The surface this nanobody covered on a bacterial plasmid stabilization protein ran from the start of the chain, along a strand and across a helical face, mixing charged side chains with hydrophobic ones.

Target sequence: MYKIKIIPHAQKDLDQLEDRIFAKIKNEIINLSKNPRPYGAIKLSNEEGYRIKIEDYKVLYRINDKIKEIFIYRIEHRKEAYR

Starting nanobody: QVQLVESGGGLVQAGGSLRLSCAASGLNLSFYYVAWFRRAPGKEREFVAAINSDGDITYYADSVKGRFTISRDHAKNTVSLQMNSLRPEDTAVYYCAADLVVTAAHVSKEEFYAYWGQGTRVTVSA

Predicted starting complex, target first:
Amino acid sequence: MYKIKIIPHAQKDLDQLEDRIFAKIKNEIINLSKNPRPYGAIKLSNEEGYRIKIEDYKVLYRINDKIKEIFIYRIEHRKEAYR
Amino acid sequence: QVQLVESGGGLVQAGGSLRLSCAASGLNLSFYYVAWFRRAPGKEREFVAAINSDGDITYYADSVKGRFTISRDHAKNTVSLQMNSLRPEDTAVYYCAADLVVTAAHVSKEEFYAYWGQGTRVTVSA
Repeated sequence: MYKIKIIPHAQKDLDQLEDRIFAKIKNEIINLSKNPRPYGAIKLSNEEGYRIKIEDYKVLYRINDKIKEIFIYRIEHRKEAYR
Repeated sequence: QVQLVESGGGLVQAGGSLRLSCAASGLNLSFYYVAWFRRAPGKEREFVAAINSDGDITYYADSVKGRFTISRDHAKNTVSLQMNSLRPEDTAVYYCAADLVVTAAHVSKEEFYAYWGQGTRVTVSA
């Protein structure tokens, strides 16, 4: 089981979310603690990390397998309104 | 299989002190945000205090700031609430709650905590 760390920038991102979308996003982050590389996770090409999508949002995170930690570093609205 | 068990409740005179403890079995609290909520007779459950997984960030309801201190003991897998300068209005059943993901804007909302204890009663006499 991986420990979840949410860095200050991502904490601010989450704090701005309404309760409904916050609940959905936190549930997916919790699932990462059990499975850090789910089928929906995509390894980023332009930076170190992974993303998962929830509704119109993406969660950007990194995995440190050596210390079994997941670092959530950004939650952002998808820039293009497509699926 | 997961249990949170509160202890340390009781009857105390106004101005007195009490220390509550929340012990966990079936989960490692060092991964969890832990919060205390309370329910006074005839009222809804309200937020009291919370501590993050590492123990370096704490949150308090305005009504308890300066009087209550939340802390954790990783070795014992427990979280404690030291309650000083108690008042009759602190009379309530106190509940321990835990969740893996909580942030400042959401920390006081009971719906975001997955695990709950059964509560321990605190009565503060005038």

Every structure and binding outcome here was computed rather than measured, so each is at best a reasonable guess. Residues are numbered sequentially along each chain, not by an antibody scheme. Each variant was compared with the baseline, the best design up to that point, and its swaps were carried forward only where stated.

## Variant 1: positions 30 and 54

The first variant combined p.Ser30Lys in the binder's CDR1 loop with p.Asp54Thr in CDR2. Ser30 had only grazed target Lys3, while Asp54 had formed salt bridges with target Lys3 and Lys5. Predicted affinity was much lower, and no reliable pose emerged. Removing a negative charge and adding a positive one beside these lysines probably made a poor electrostatic match.

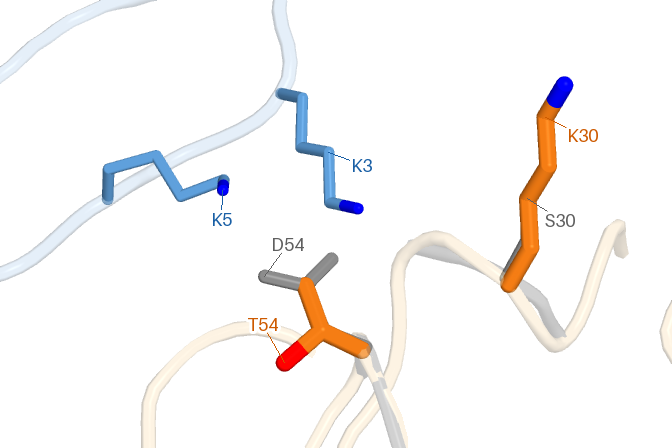
Swaps p.Ser30Lys and p.Asp54Thr laid onto the earlier pose, with old side chains gray, new ones orange, and target Lys3 and Lys5 blue. These views use one predicted model apiece and draw its polar contacts as dashes; the description keeps to bonds found in a majority of the models.

## Variant 2: position 105

In CDR3, p.Ala105Ser changed an alanine that had rested against target Asp15 and hydrogen-bonded to it through the backbone. Computed binding went down. Serine kept those contacts and added hydrogen bonds to Asp15, so the contacts alone did not explain the loss.

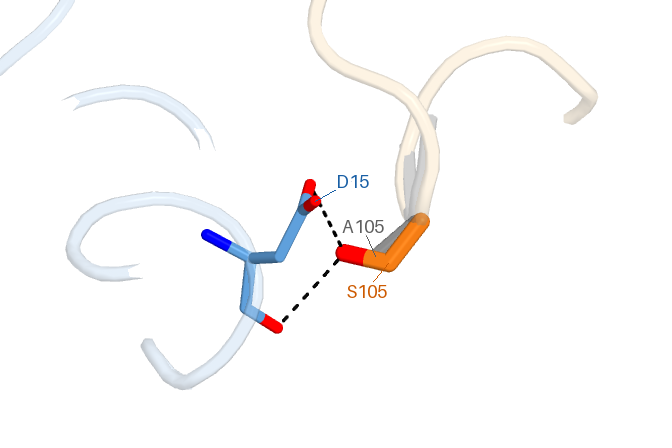
The p.Ala105Ser swap beside target Asp15.

## Variant 3: position 111

With p.Glu111Lys, the charge was reversed on a CDR3 residue that had sat near target Asp19, another acid. This variant was predicted to bind more tightly and became the baseline. Lys111 lay against Asp19 and formed a salt bridge with it, likely turning repulsion into attraction.

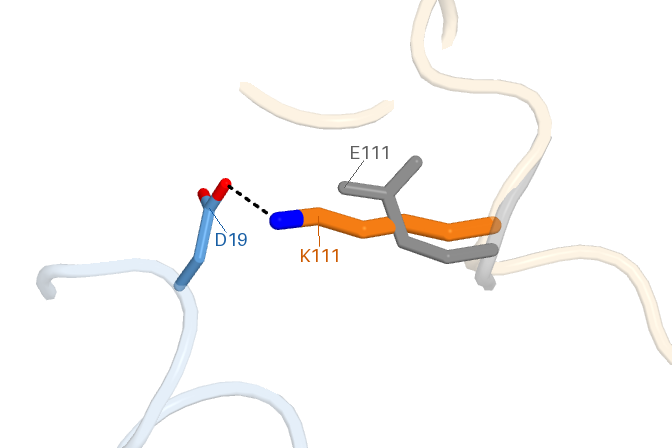
The p.Glu111Lys swap beside target Asp19.

## Variant 4: position 57

The CDR2 swap p.Ile57Ser shortened a side chain that had only brushed target Gln11. Predicted affinity was about the same. Serine made no lasting contact with the target, suggesting that this position contributed little.

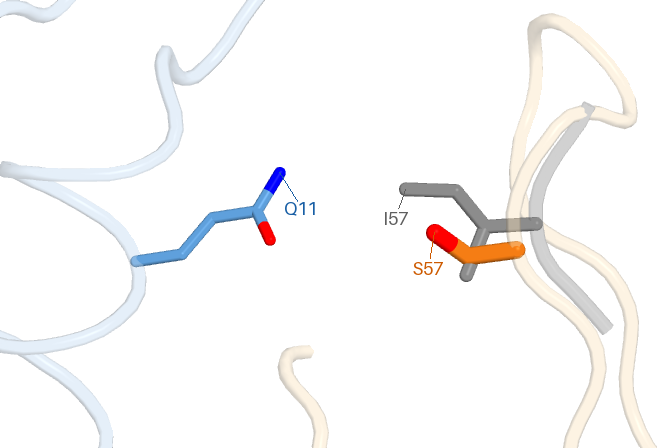
Target Gln11 with the p.Ile57Ser swap.

## Variant 5: position 106

Next came p.His106Arg in CDR3. The histidine had leaned on target Asp15 and Phe22 and hydrogen-bonded to the Leu17 backbone. Computed binding hardly moved. Arginine still touched Phe22, bonded to the target backbone at Leu14 and Leu17, and formed salt bridges with Asp15 and Asp19. However, binder Lys109 lost hold of Asp19 and binder Ala104 of Asp15, so gains and losses may have cancelled.

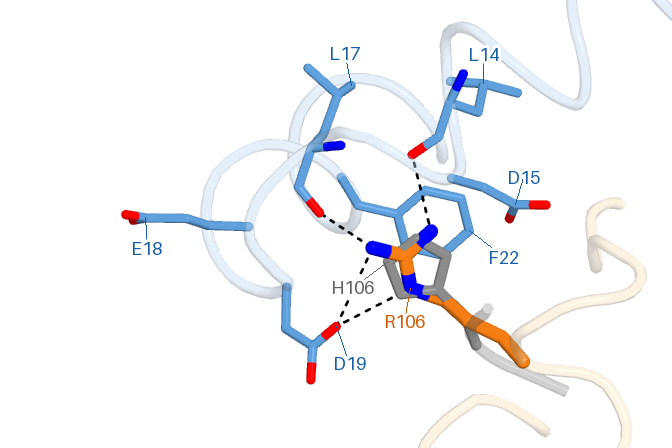
The p.His106Arg swap among target Leu14, Asp15, Leu17, Asp19 and Phe22.

## Variant 6: position 112

The swap p.Phe112Asp replaced a CDR3 ring that had lain across target Asp19, Phe22, Ala23 and Lys26. Predicted affinity was essentially unchanged. Aspartate made a salt bridge and a backbone hydrogen bond with Lys26, which perhaps compensated for the lost packing.

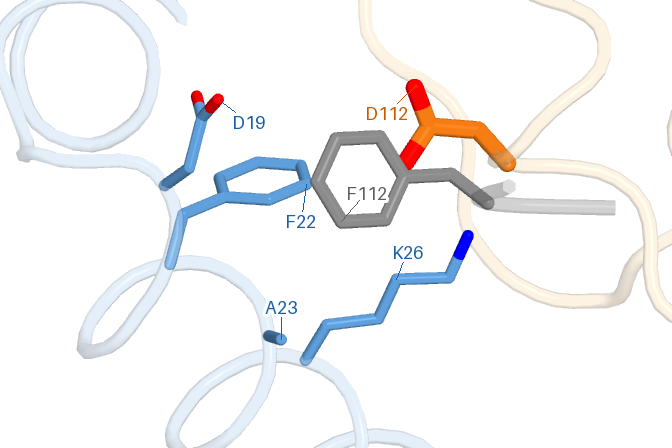
The p.Phe112Asp swap with target Asp19, Phe22, Ala23 and Lys26.

## Variant 7: position 103

In p.Thr103Ala, CDR3 gave up a threonine that had touched target Gln11 and Leu14 and hydrogen-bonded to Asp15. The variant was predicted to bind more weakly. Alanine contacted target Leu14 and Phe22 but had no hydroxyl to offer Asp15, a plausible cause of the drop.

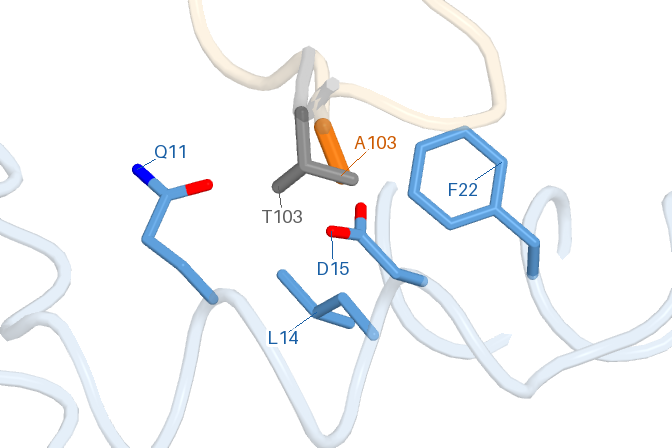
The p.Thr103Ala swap among target Gln11, Leu14, Asp15 and Phe22.

## Variant 8: positions 100 and 109

The CDR3 swaps p.Leu100Phe and p.Lys109Asn came together. Leu100 had nestled against target Met1 and Ile30, and Lys109 had formed a salt bridge with target Asp19. Computed binding went down sharply, and the binder could not be placed with confidence. Crowding by the larger ring, loss of the positive charge, or both could have been responsible.

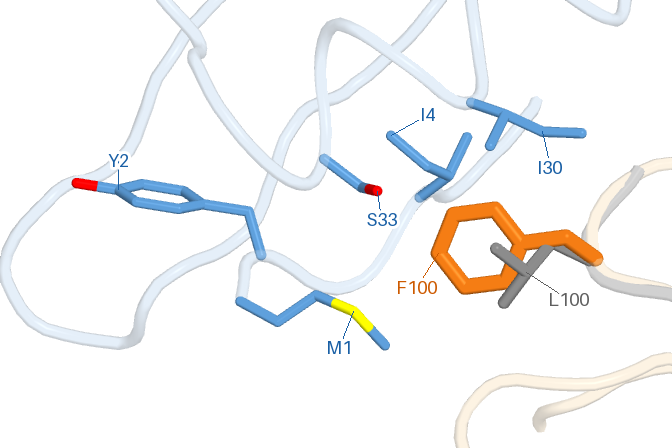
The p.Leu100Phe swap with target Met1, Tyr2, Ile4, Ile30 and Ser33.

## Variant 9: position 106

The swap p.His106Tyr put a larger ring where histidine had met target Asp15, Phe22 and the Leu17 backbone. Predicted affinity stayed level. Tyrosine preserved the hydrogen bond to Leu17 and rested on target Asp19 and Phe22, apparently an even trade.

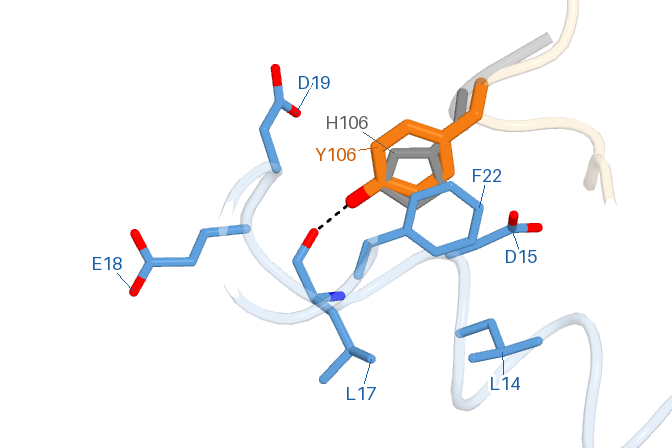
The p.His106Tyr swap near target Asp15, Leu17, Asp19 and Phe22.

## Variant 10: position 101

With p.Val101Gln, a longer, polar side chain replaced a CDR3 valine that had sat against target Lys26, Ile29 and Ile30, its backbone hydrogen-bonded to Lys26. The variant was predicted to bind far more weakly and had no dependable pose. Glutamine probably suited this hydrophobic patch poorly, since burying an amide without hydrogen-bond partners is costly.

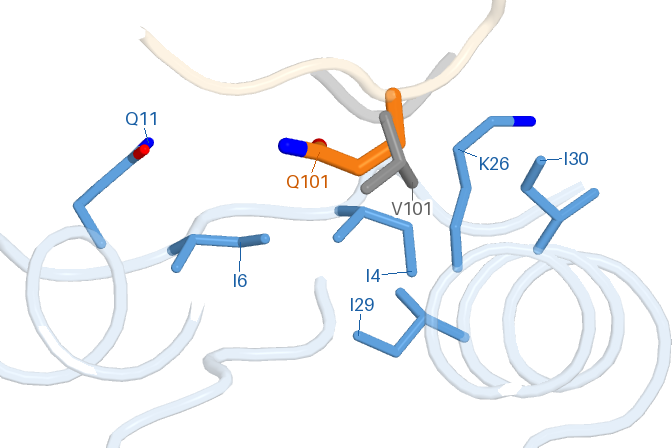
The p.Val101Gln swap among target Ile4, Ile6, Lys26, Ile29 and Ile30.

## Variant 11: positions 53 and 54

In CDR2, p.Ser53Thr was paired with p.Asp54Gly. Ser53 had scarcely reached target Lys3, whereas Asp54 had paired its charge with Lys3 and Lys5. Predicted affinity was lower. Neither new residue held a steady contact with the target. The missing salt bridges seemed the likelier cause, though neither swap was tested alone.

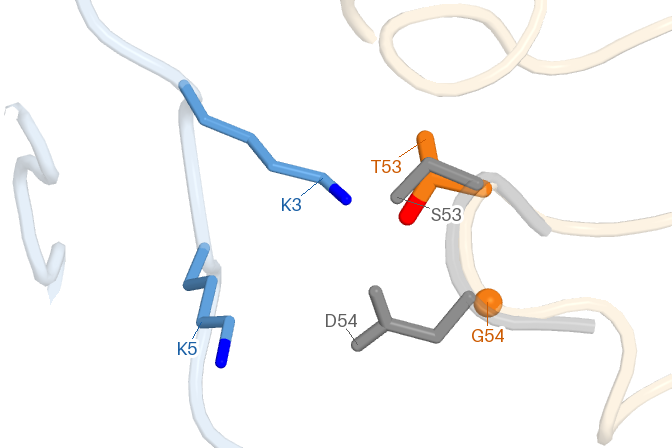
Swaps p.Ser53Thr and p.Asp54Gly beside target Lys3 and Lys5.

## Variant 12: positions 54 and 106

This variant joined p.Asp54Gln to p.His106Glu, altering the binder's partner for target Lys3 and Lys5 and its histidine beside target Asp15, Leu17 and Phe22. Computed binding went down steeply, leaving no trustworthy pose. Glutamine could not supply salt bridges, and glutamate may have been repelled by target Asp15 and Asp19.

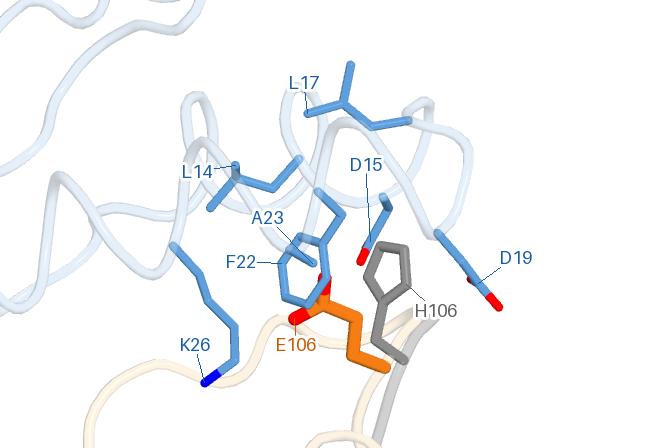
The p.His106Glu swap laid onto the earlier pose, near target Asp15, Leu17, Asp19 and Phe22.

## Variant 13: positions 109 and 111

The swaps p.Lys109Asn and p.Lys111Arg changed the CDR3 lysines that had each formed a salt bridge with target Asp19. The result was predicted to bind more weakly. Asn109 hydrogen-bonded to Asp19, while Arg111 made only glancing contact with it. Keeping a positive charge nearby was apparently no substitute for close ion pairing.

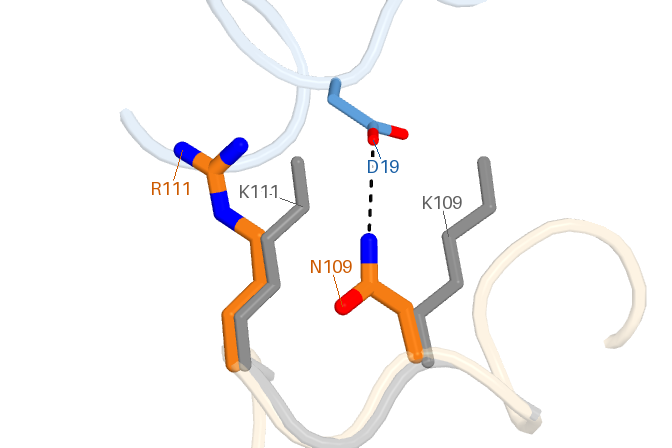
Swaps p.Lys109Asn and p.Lys111Arg around target Asp19.

## Variant 14: positions 102 and 106

Also in CDR3, p.Val102Leu accompanied p.His106Ser. Val102 had just skimmed target Phe22, and His106 had engaged Asp15, Leu17 and Phe22. Computed binding went up, and both swaps joined Lys111 in the baseline. Leu102 had no steady target contact, and Ser106 touched only Phe22. Binder Phe112 gained a backbone hydrogen bond to target Lys26, but binder Ala104 lost its bond to Asp15. These contacts did not explain the gain, and neither swap could be credited alone.

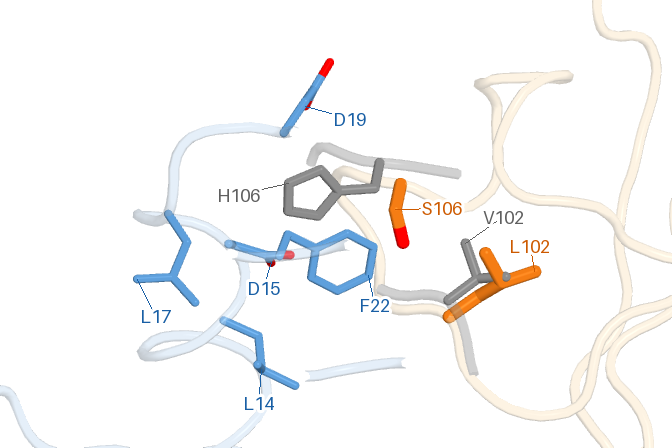
Swaps p.Val102Leu and p.His106Ser with target Leu14, Asp15, Leu17, Asp19 and Phe22.

## Variant 15: position 106

The swap p.Ser106Phe enlarged the new serine, whose contact had been limited to target Phe22. Predicted affinity was higher, making this the baseline. Phenylalanine spread across target Asp15, Leu17, Asp19 and Phe22. In the binder, Leu102 now reached Phe22 and Ala104 regained its bond to Asp15, although Val101 lost its backbone bond to Lys26. Broader packing likely helped relative to serine. Tyrosine had merely matched histidine earlier, but that exchanged one ring for another, before Leu102 was present.

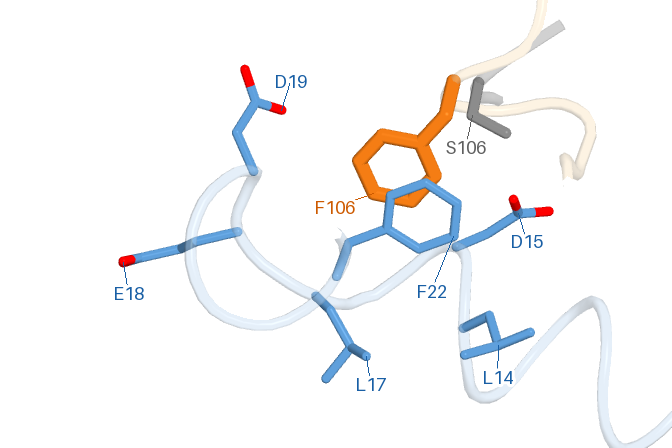
The p.Ser106Phe swap among target Asp15, Leu17, Asp19 and Phe22.

## Variant 16: position 31

In CDR1, p.Phe31Tyr added a hydroxyl to the ring covering target Met1, Tyr2 and Lys3. Computed binding held steady. Tyrosine covered the same residues, suggesting that the ring mattered more than the hydroxyl.

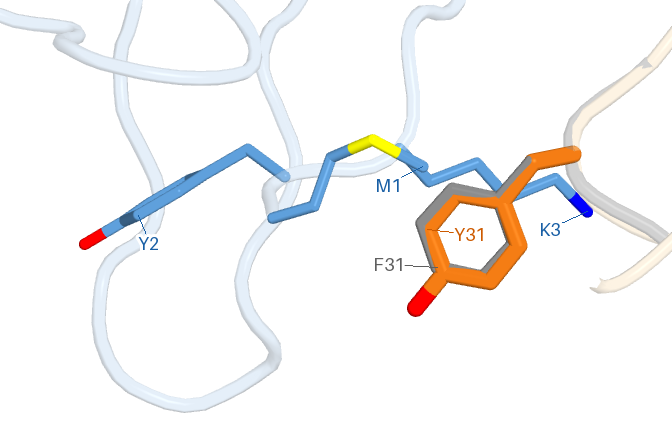
The p.Phe31Tyr swap beside target Met1, Tyr2 and Lys3.

## Variant 17: position 102

The swap p.Leu102Ile moved the branch point of a CDR3 side chain that had touched target Phe22. The variant was predicted to bind about as tightly as the baseline. Isoleucine made no persistent target contact, while binder Val101 recovered its backbone bond to Lys26. The Phe22 contact may have been minor or easily offset.

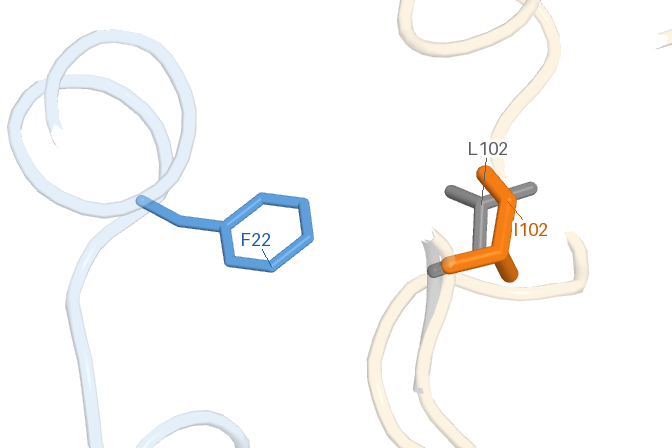
Target Phe22 with the p.Leu102Ile swap.

## Variant 18: positions 54 and 100

Here p.Asp54Gly was combined with p.Leu100Asn. Asp54 had bridged to target Lys3 and Lys5, and Leu100 had rested on target Ile30. Predicted affinity was lower. Gly54 had no steady partner, Asn100 still touched Ile30, and binder Phe112 lost its contacts with target Lys26. Lost charge pairing probably contributed, though a polar residue beside Ile30 may also have carried a cost.

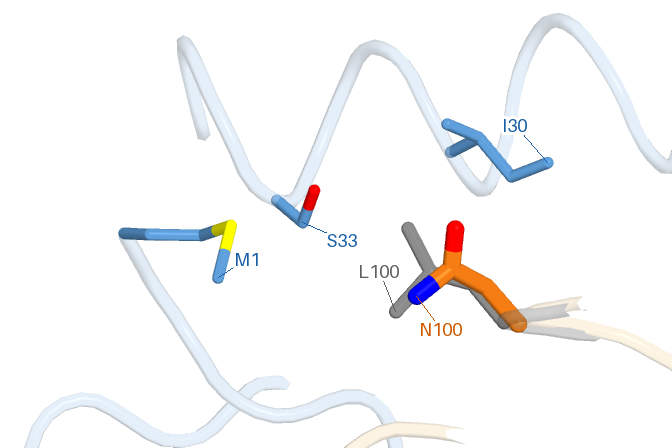
The p.Leu100Asn swap with target Met1, Ile30 and Ser33.

## The resulting design

The best design was variant 15, which differed from the start by p.Val102Leu, p.His106Phe and p.Glu111Lys. It was predicted to bind far more tightly than the starting nanobody, with a confidently modelled interface.

Final sequence: QVQLVESGGGLVQAGGSLRLSCAASGLNLSFYYVAWFRRAPGKEREFVAAINSDGDITYYADSVKGRFTISRDHAKNTVSLQMNSLRPEDTAVYYCAADLVLTAAFVSKEKFYAYWGQGTRVTVSA

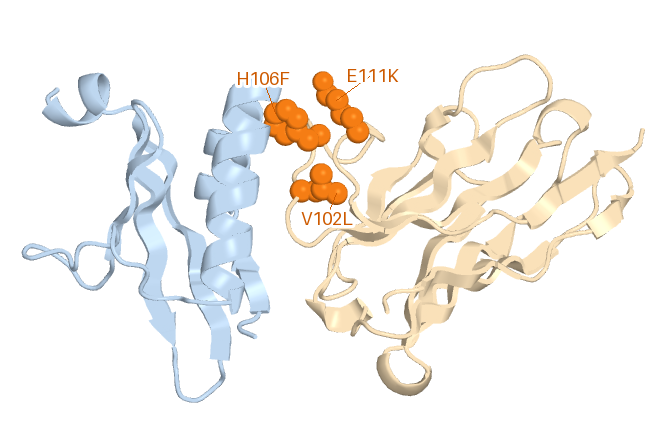
The whole final complex, with the target pale blue, the binder pale orange, and side chains that differ from the start as orange spheres.

## What this target wanted

The predictions favored matching charge patch by patch. Target Asp19 suited lysines at binder positions 109 and 111, while target Lys3 and Lys5 suited aspartate at 54. Every variant lacking Asp54 had lower predicted affinity, although each also carried another swap.

They also favored hydrophobic packing from CDR3: a compact valine at 101 against target Ile29 and Ile30, phenylalanine at 106 against Phe22 and, on evidence from paired swaps, leucines at 100 and 102. Beside target Asp15, threonine at 103 and alanine at 105 were preferred. Binder position 31 accepted either phenylalanine or tyrosine, 57 tolerated serine, and 112 could trade packing for a salt bridge.

The predictions argued against acidic side chains at binder positions 106 and 111, removing the acid at 54 or the hydroxyl at 103, and putting polar residues in place of Val101 or Ala105.